The target is an ATPase from Pseudomonadota, or possibly one domain of it: MQRFYQNAKLGLIEDINNFGIFLDTKPLKTPQKKLFTIPCLKLAEMICEEWNSQDEIIIPSTMPLTRIGYTALDQIEPNRSLYEQQISRYLITDTLCYRVAHPIELAKIQDNTWSPLLTWVEKEFGIYLKETYGVVAIDQPMRSIKKVNDILMGLSIWELSGLLLSVRISGSLVVGLGMYKNYLDADEAFKVSEVERTWQIKRWGEDSEIQEIRRKIKGDFLAAENFFEAISI

The starting binder is a helical miniprotein of 75 residues: DEELEAFLIFLLKYLRRDYMRERKPHQLLELLKSVASKNKKYKKYLIGYLKLLAKIAGGEFSEDINALIKSLEKQ

The predicted pose of the binder on its target:
């Protein structure tokens, strides 16, 4: 899509702490035609900058905060329980719980990198997770699933949207919660979630397609970090 | 054999993430189907993992995963 506006500006919509993005004189709307209202100034400023930073062609992949906001308003708000279930079910397939027995060098890297995070999530949230080795599927304790569900019920649609992104790009609810609590930054979250691929690249090299994918993932982790920082103010 | 197990873990974890992010789940399913067809020894483990993936997948992707599971169970 070609850029059709000269400036993006903030404006108040309705009451204090309800911010809109104005493309010239028109308020930005979501793809579902909802008025794009943002509940905090810092996030609104960063989204406004995404729209101002576009060149002649609008490139949605450079606008991750806008997309997180679209998800919050268009997807999560009308279907909250569906997305809470999607997020909580990542606990069952959390990448930090599915480890290799061999080769032993990779197994040691997984243990050194991931076990501290499993310890942290238990201490921080009371969530205990079991580990498995090889490709054997496991069921996580129902008590841990219940604790996750209780946490998710208390989050805003904005917190849920940021968490959904973090969980999807990492494959891990633990990593997502780590980012939400500022326990992990974007670089740490990337390294944690990419342990096996980094090990594989050292052994067999990296092609340009994988390099491009990893660059996009790094950008998404940075977006999630920036999003969580903006909504915590 | 140990290399194959590590490779299957890479397929199930990293390809799932990349395809869910890029919204190309069918390419992942075709790859998993091919692997399962060529290696009977790992088929039951792949079915177990696919059942867990179906629990977090939404809509059409979950249905596609379940169809693959049924196909593999008939072999």
């Amino acid at each position: 899509m070609q850029r059709f506006y000269q400036n993006a500006k903030l404006g108040l919509i309705e009451d204090i702490n309800n911010f809109g993005i104005f493309l010239d004189t028109k308020p930005l709307k979501t793809p579902q035609k909802k008025l794009f209202t943002i509940p905090c100034l810092k996030l609104a400023e960063m989204i406004c900058e995404e729209w101002n930073s576009q060149d002649e062609i609008i490139i949605p992949s450079t606008m991750p905060l806008t997309r997180i906001g679209y998800t919050a308003l268009d997807q999560i708000e009308p279907n909250r329980s569906l997305y809470e279930q999607q997020i909580s079910r990542y606990l069952i397939t959390d990448t930090l719980c599915y480890r290799v027995a061999h080769p032993i060098e990779l197994a040691k890297i997984q243990d050194n990198t991931w076990s501290p995070l499993l310890t942290w999530v238990e201490k921080e949230f009371g969530i205990y997770l079991k580990e498995t080795y090889g490709v054997v599927a496991i069921d996580q304790p129902m008590r841990s699933i219940k604790k996750v569900n209780d946490i998710l019920m208390g989050l805003s649609i904005w917190e849920l949207s940021g968490l959904l992104l973090s969980v999807r790009i990492s494959g891990s609810l633990v990593v997502g919660l780590g980012m939400y609590k500022n326990y992990l930054d974007a670089d740490e979250a990337f390294k944690v979630s990419e342990v096996e691929r980094t090990w594989q690249i050292k052994r067999w090299g990296e092609d340009s397609e994988i390099q491009e994918i990893r660059r996009k993932i790094k950008g998404d982790f940075l977006a999630a970090e920036n999003f969580f920082e903006a909504i915590s103010i | 054999d140990e290399e194959l197990e590590a490779f299957l873990i890479f397929l199930l974890k990293y390809l799932r993430r990349d395809y869910m992010r890029e919204r190309k789940p069918h390419q992942l399913l075709e790859l998993l189907k091919s692997v399962a067809s060529k290696n009977k020894k790992y088929k039951k483990y792949l079915i177990g993992y696919l059942k867990l993936l179906a629990k977090i997948a939404g809509g059409e992707f979950s249905e596609d995963i379940n169809a693959l599971i049924k196909s593999l169970e008939k072999q």

The site on the target combines helices with loops. One stretch runs from Gln86 to Pro103, a short loop spans Gly134 to Ala137, and further parts come from Arg168 to Gly171 and from helical residues between Ser193 and Phe221. All of these are numbered above 75, so any lower number belongs to the binder.

No binder here has been made or tested, and every structure and binding effect is a computed prediction. Each design is compared with the baseline, the best design so far. At first this is the starting binder, which the modelling cannot place on the target with confidence.

The first design carries L52V, which shortens a hydrophobic side chain in the binder's helix 4. Without a reliable pose, Leu52 has no contacts to assign. The variant's predicted affinity appears about the same as the baseline's. Its placement is just as uncertain, and the mutation is set aside.

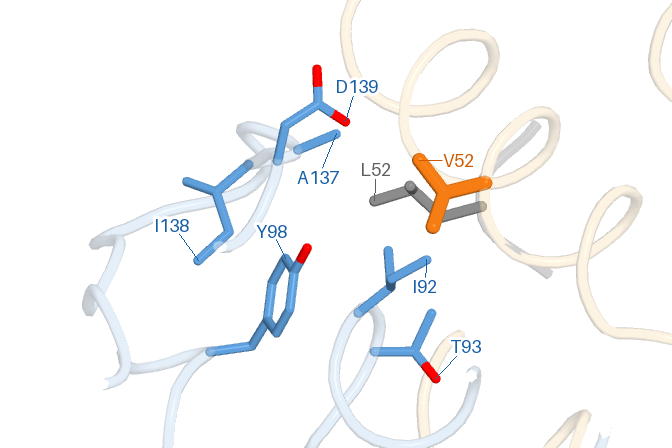
L52V near the target's Ile92, Thr93 and Ala137, with the old side chain in gray, the new one in orange and target residues in blue. Each close-up shows one of several predicted models, with close polar atoms joined by dashes; the text follows the consensus of the predictions, so the two can differ.

Y49S replaces a large aromatic residue in the same helix, also without assignable contacts, with a small polar one. It is expected to lower affinity for the target. The variant still has no dependable pose, so contacts cannot explain the result, though serine offers much less surface for packing. Tyr49 stays.

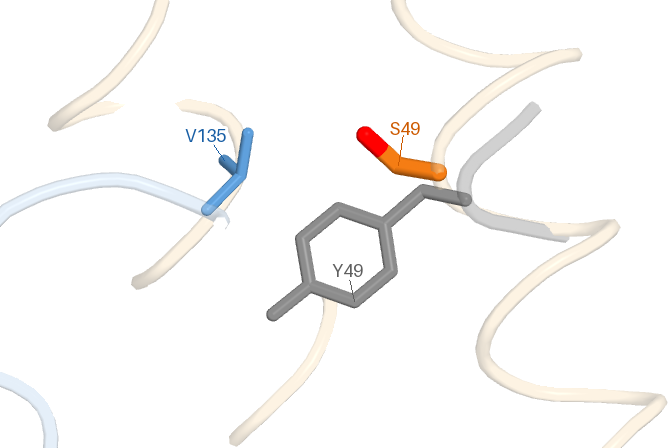
Y49S with the target's Val135, the old binder laid onto the new pose.

The next design pairs L46I with L52T, replacing two helix 4 leucines, whose partners are unknown, with β-branched residues. Introducing both is predicted to raise binding. The binder now takes a defined pose, in which Thr52 grazes the target's Ile92 and Ala137 while Ile46 makes no consistent contact. The pair may alter how the helix sits, but neither mutation can be credited alone. This design becomes the baseline.

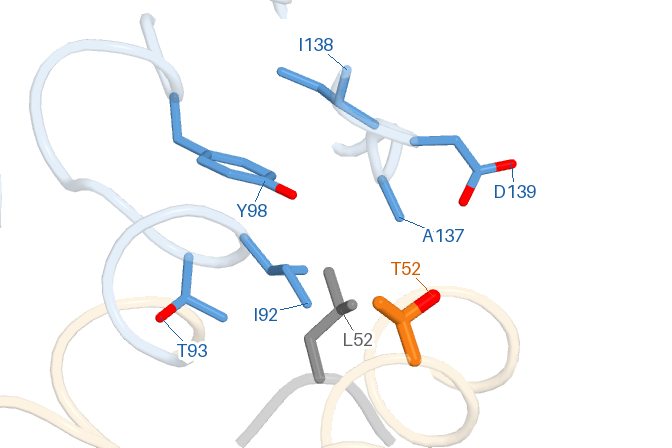
L52T among the target's Ile92, Thr93, Tyr98 and Ala137.

E2R reverses a charge at the start of helix 1, where Glu2 rests against the target's His102. The variant loses affinity in the prediction, and its pose becomes uncertain again. Glutamate may suit the histidine better, and an acidic residue generally stabilizes the amino end of a helix. Glu2 is kept.

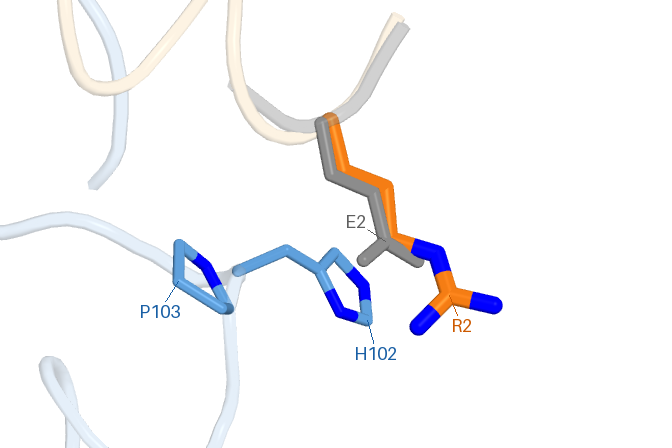
E2R beside the target's His102 and Pro103.

D18I and R21D together change helix 2. Asp18 has no regular partner on the target, whereas Arg21 forms a salt bridge with Asp220. Modelled affinity falls below the baseline's, and no reliable pose remains. An aspartate at position 21 could be repelled by Asp220, but the new isoleucine may also contribute. Both mutations are dropped.

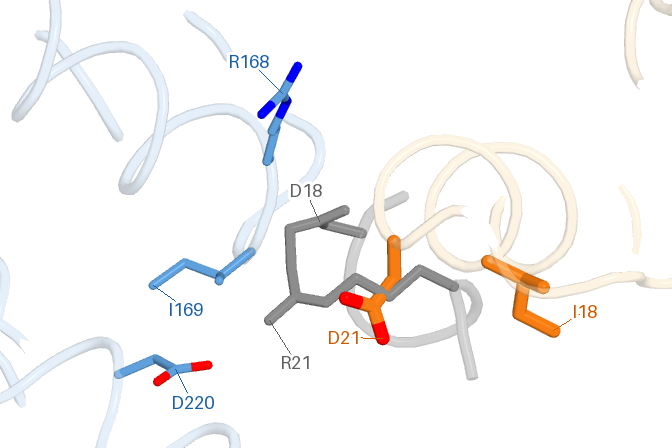
D18I and R21D with the target's Arg168, Ile169 and Asp220.

Y14E puts an acidic residue in helix 1, in place of a tyrosine that only brushes the target's Glu196. It is expected to raise affinity. Glu14 forms a salt bridge with Arg197, which probably outweighs its closeness to the like-charged Glu194. The binder's Phe10 also settles against Arg197, and Arg16 gains a hydrogen bond to Thr93, although Arg17 loses contact with Gly171 and Arg21 gives up its bridge to Asp220. Y14E joins the baseline.

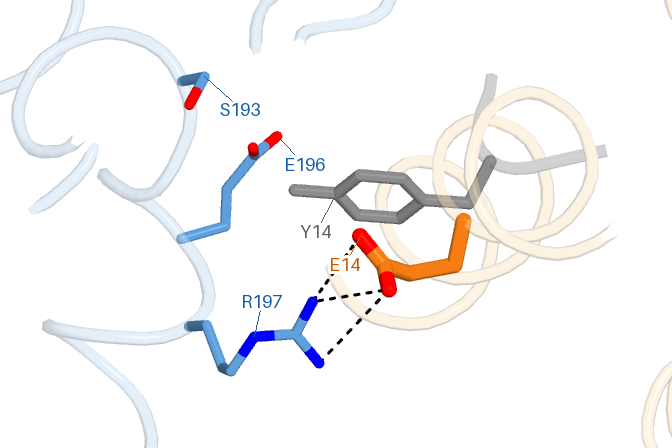
Y14E near the target's Ser193, Glu196 and Arg197.

I9A trims a helix 1 side chain that lies against the target's Val100, Gly134 and Val135. Introducing it is predicted to weaken binding. Ala9 makes no lasting contact, and the binder's Lys13, Arg17 and Lys55 each lose an interaction too. Position 9 seems to need a side chain large enough to reach these loops, so the alanine is not retained.

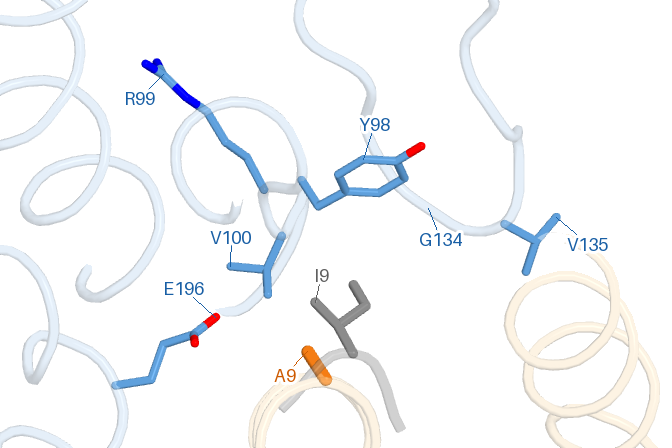
I9A facing the target's Val100, Gly134 and Val135.

K13R preserves a positive charge in helix 1. Lys13 packs against the target's Thr95 and Tyr98, hydrogen-bonds to both backbones and to the Thr95 side chain, and forms a salt bridge with Glu196. The variant suffers a large loss of predicted affinity. Arg13 keeps the bridge but lets go of Thr95 and Tyr98, and the binder's Tyr49 also comes away from Tyr98. A new bond from Arg16 to Thr95 does not compensate. The broad guanidinium group probably fits poorly where lysine's compact tip sits, and Lys13 remains.

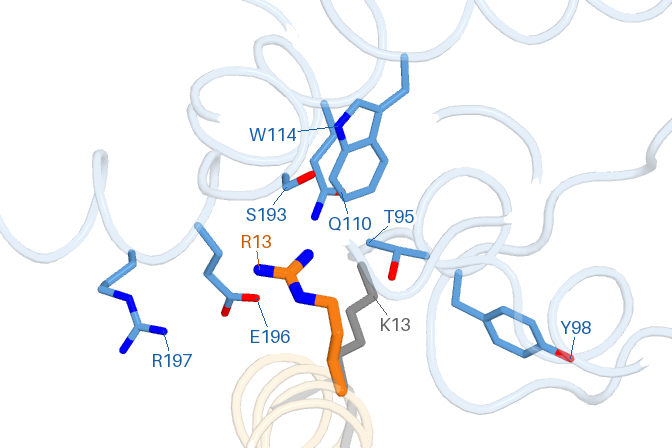
K13R among the target's Thr95, Tyr98, Trp114 and Glu196.

R17F and R21V exchange two arginines for hydrophobic residues. Arg17, in the loop after helix 1, hydrogen-bonds to the target's backbone at Ile169 and Ser193, packs against Ser170 and Ser193, and forms a salt bridge with Glu194, despite lying near the positive Arg197. Arg21 has no steady partner in this baseline. Computed affinity is far lower, and the binder can no longer be placed reliably. Losing the polar network of Arg17 is a plausible cause, though the two mutations cannot be separated here. Neither is kept.

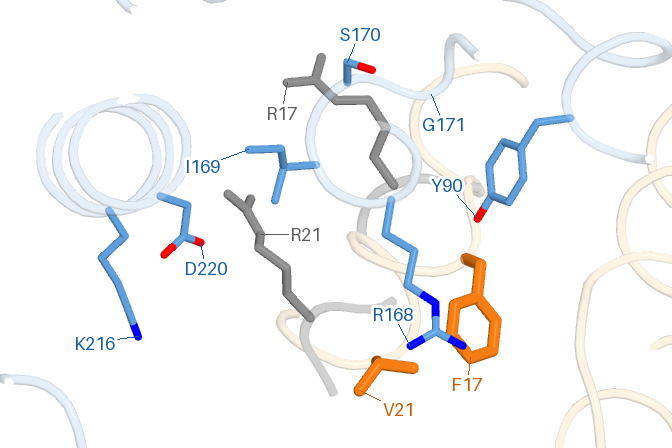
R17F and R21V, with the variant laid onto the earlier pose, near the target's Ile169, Ser170 and Asp220.

E5D shortens an acidic helix 1 residue that lightly touches the target's Gly134 and Val135. It is expected to lower affinity. Asp5 has no consistent contact, and so small a change at the interface explains little. Aspartate's shorter reach and lower preference for helices may both matter. Glu5 stays.

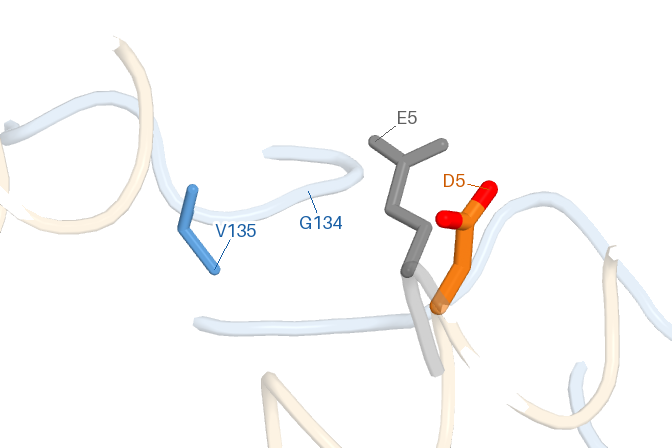
E5D beside the target's Gly134 and Val135.

R21E reverses the charge at position 21 alone, where the arginine holds no regular contact. Introducing it is predicted to reduce binding. Glu21 finds no partner either. Elsewhere Lys55 gains a salt bridge to the target's Asp139 and Lys13 packs against Glu196, but Ile9 loses Val135, and Arg16 and Arg17 lose hydrogen bonds to Thr93 and Ile169. A negative charge near Asp220 may nudge the binder out of position, which would also fit the design containing R21D. The baseline is unchanged.

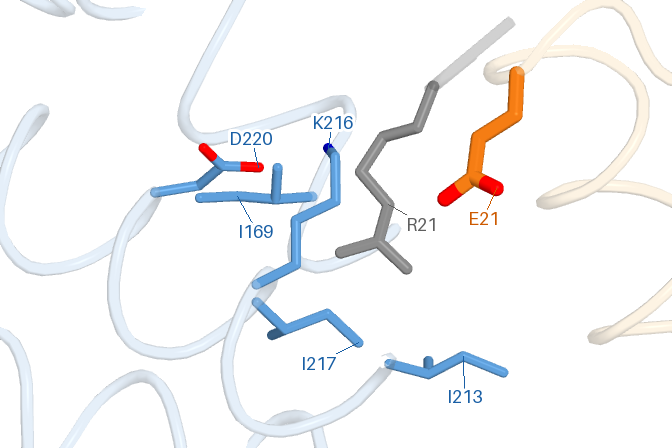
R21E near the target's Ile213, Lys216 and Asp220.

R17Y places a polar aromatic ring where Arg17 bonds to the target's Ile169 and Ser193 backbones and pairs with Glu194. The variant is predicted to lose affinity. Tyr17 merely skims Ile169, Ser170 and Ser193, and the binder's Phe10 trades Arg197 for Leu106. Tyrosine apparently cannot replace a positive side chain that donates several hydrogen bonds, so Arg17 is retained.

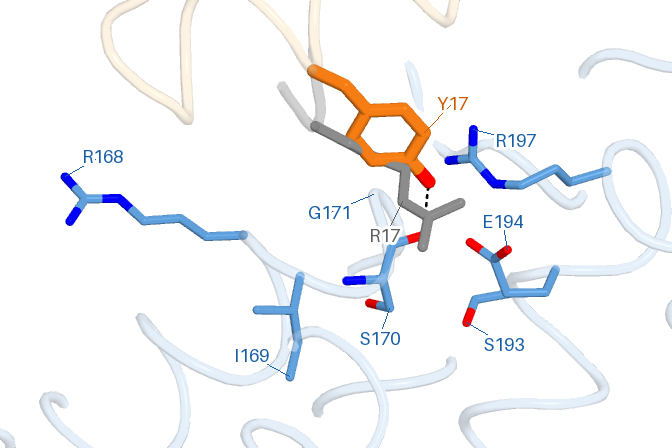
R17Y with the target's Ile169, Ser170, Ser193 and Glu194.

I9H brings an imidazole ring to the position where isoleucine packs against the target's Val100, Gly134 and Val135. The variant's modelled affinity is far higher than the baseline's. His9 lies against Arg99 and Val100 and hydrogen-bonds to the backbones of Tyr98 and Gly134. The start of helix 1 engages more closely as well, with Glu2 reaching Pro103 and Glu5 packing on Val100 and bonding to the Ala101 backbone, while Lys13 gives up its hydrogen bonds to Thr95. Histidine likely succeeds by supplying the bulk that alanine lacks together with polar groups that link both target loops. I9H is carried forward.

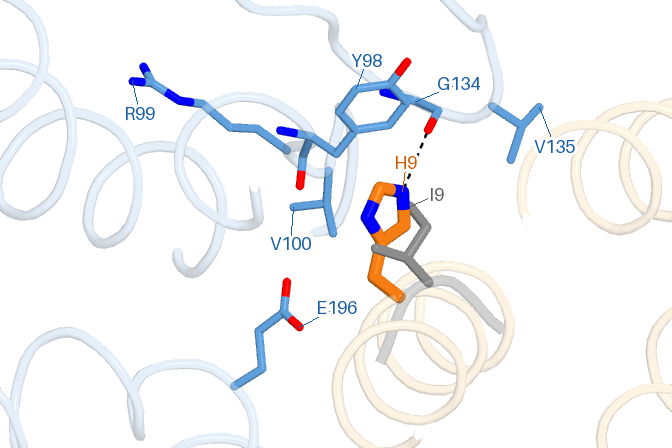
I9H among the target's Tyr98, Arg99, Val100 and Gly134.

Y19V shrinks a helix 2 residue that packs against the target's Ile213 and Ile217. It is expected to lower affinity sharply. Val19 makes no stable contact, and the pose shifts. His9 and Phe10 find new partners, but Glu5 loses its hold on Val100, Ala101 and His102. The tyrosine ring probably anchors this end of the interface on a hydrophobic patch that valine cannot reach. Tyr19 stays.

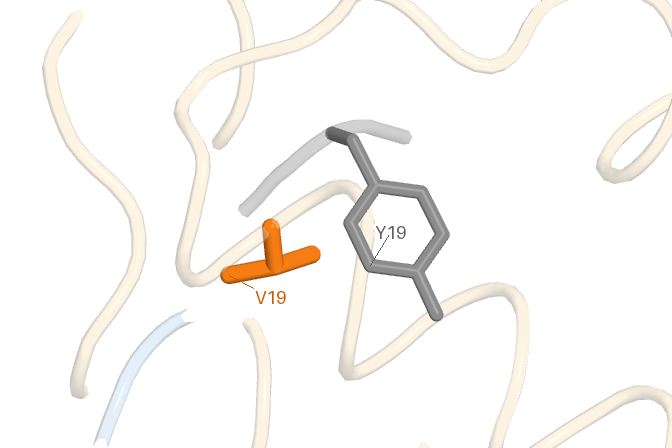
Y19V, the old binder laid onto the new pose, with no target residue near enough to be drawn.

K24Q and K55P replace two lysines. Lys24, in a loop, has no steady contact, while Lys55 in helix 4 packs against the target's Arg89 and makes a backbone hydrogen bond to it. Introducing the pair is predicted to leave binding about the same. Pro55 keeps the packing without the hydrogen bond, Gln24 bonds to Glu209, Thr52 bonds to Thr93, and Tyr19 gains contact with Ile169. Gains and losses may cancel, and neither mutation is adopted.

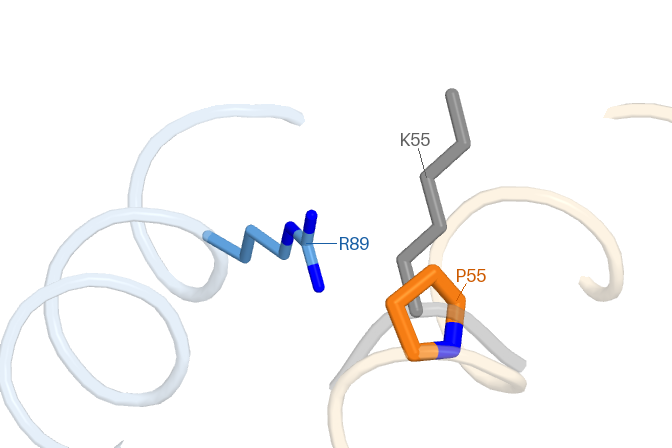
K55P beside the target's Arg89.

The best design overall combines I9H, Y14E, L46I and L52T. It has a confidently modelled interface and far better predicted binding than the starting binder. Its sequence is: DEELEAFLHFLLKELRRDYMRERKPHQLLELLKSVASKNKKYKKYIIGYLKTLAKIAGGEFSEDINALIKSLEKQ

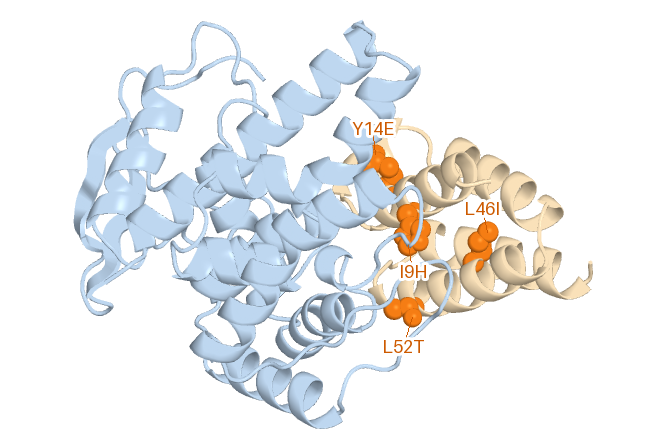
The whole final complex, with the target pale blue, the binder pale orange and the side chains that differ from the start as orange spheres.

For this target, the predictions favor an interface carried by helix 1 and the residues just after it. Position 9 suits histidine, which both packs and bonds to the target's backbone at Tyr98 and Gly134. The acidic pair Glu194 and Glu196 is best met by arginine at 17 and lysine at 13, respectively, and Arg197 by glutamate at 14. Tyr19 supplies a large ring for Ile213 and Ile217, while glutamates at 2 and 5 lie along the loop from Val100 to Pro103.

Other modelled contacts were not probed in a defined pose: Phe10 against Glu196, Arg197 and Gln200, Arg16 bonding around Tyr90, Thr93 and Thr95, and the helix 4 tyrosines at 42, 45 and 49 covering Val135 and Tyr98. Ile46 and Thr52 are supported only as a pair.

The predictions disfavor smaller side chains at 5, 9, 19 and 49, arginine at 2 or 13, an aromatic residue at 17 and a negative charge at 21. Even swaps that preserve charge, such as K13R and E5D, are expected to cost affinity, so side-chain length and shape deserve as much attention as charge.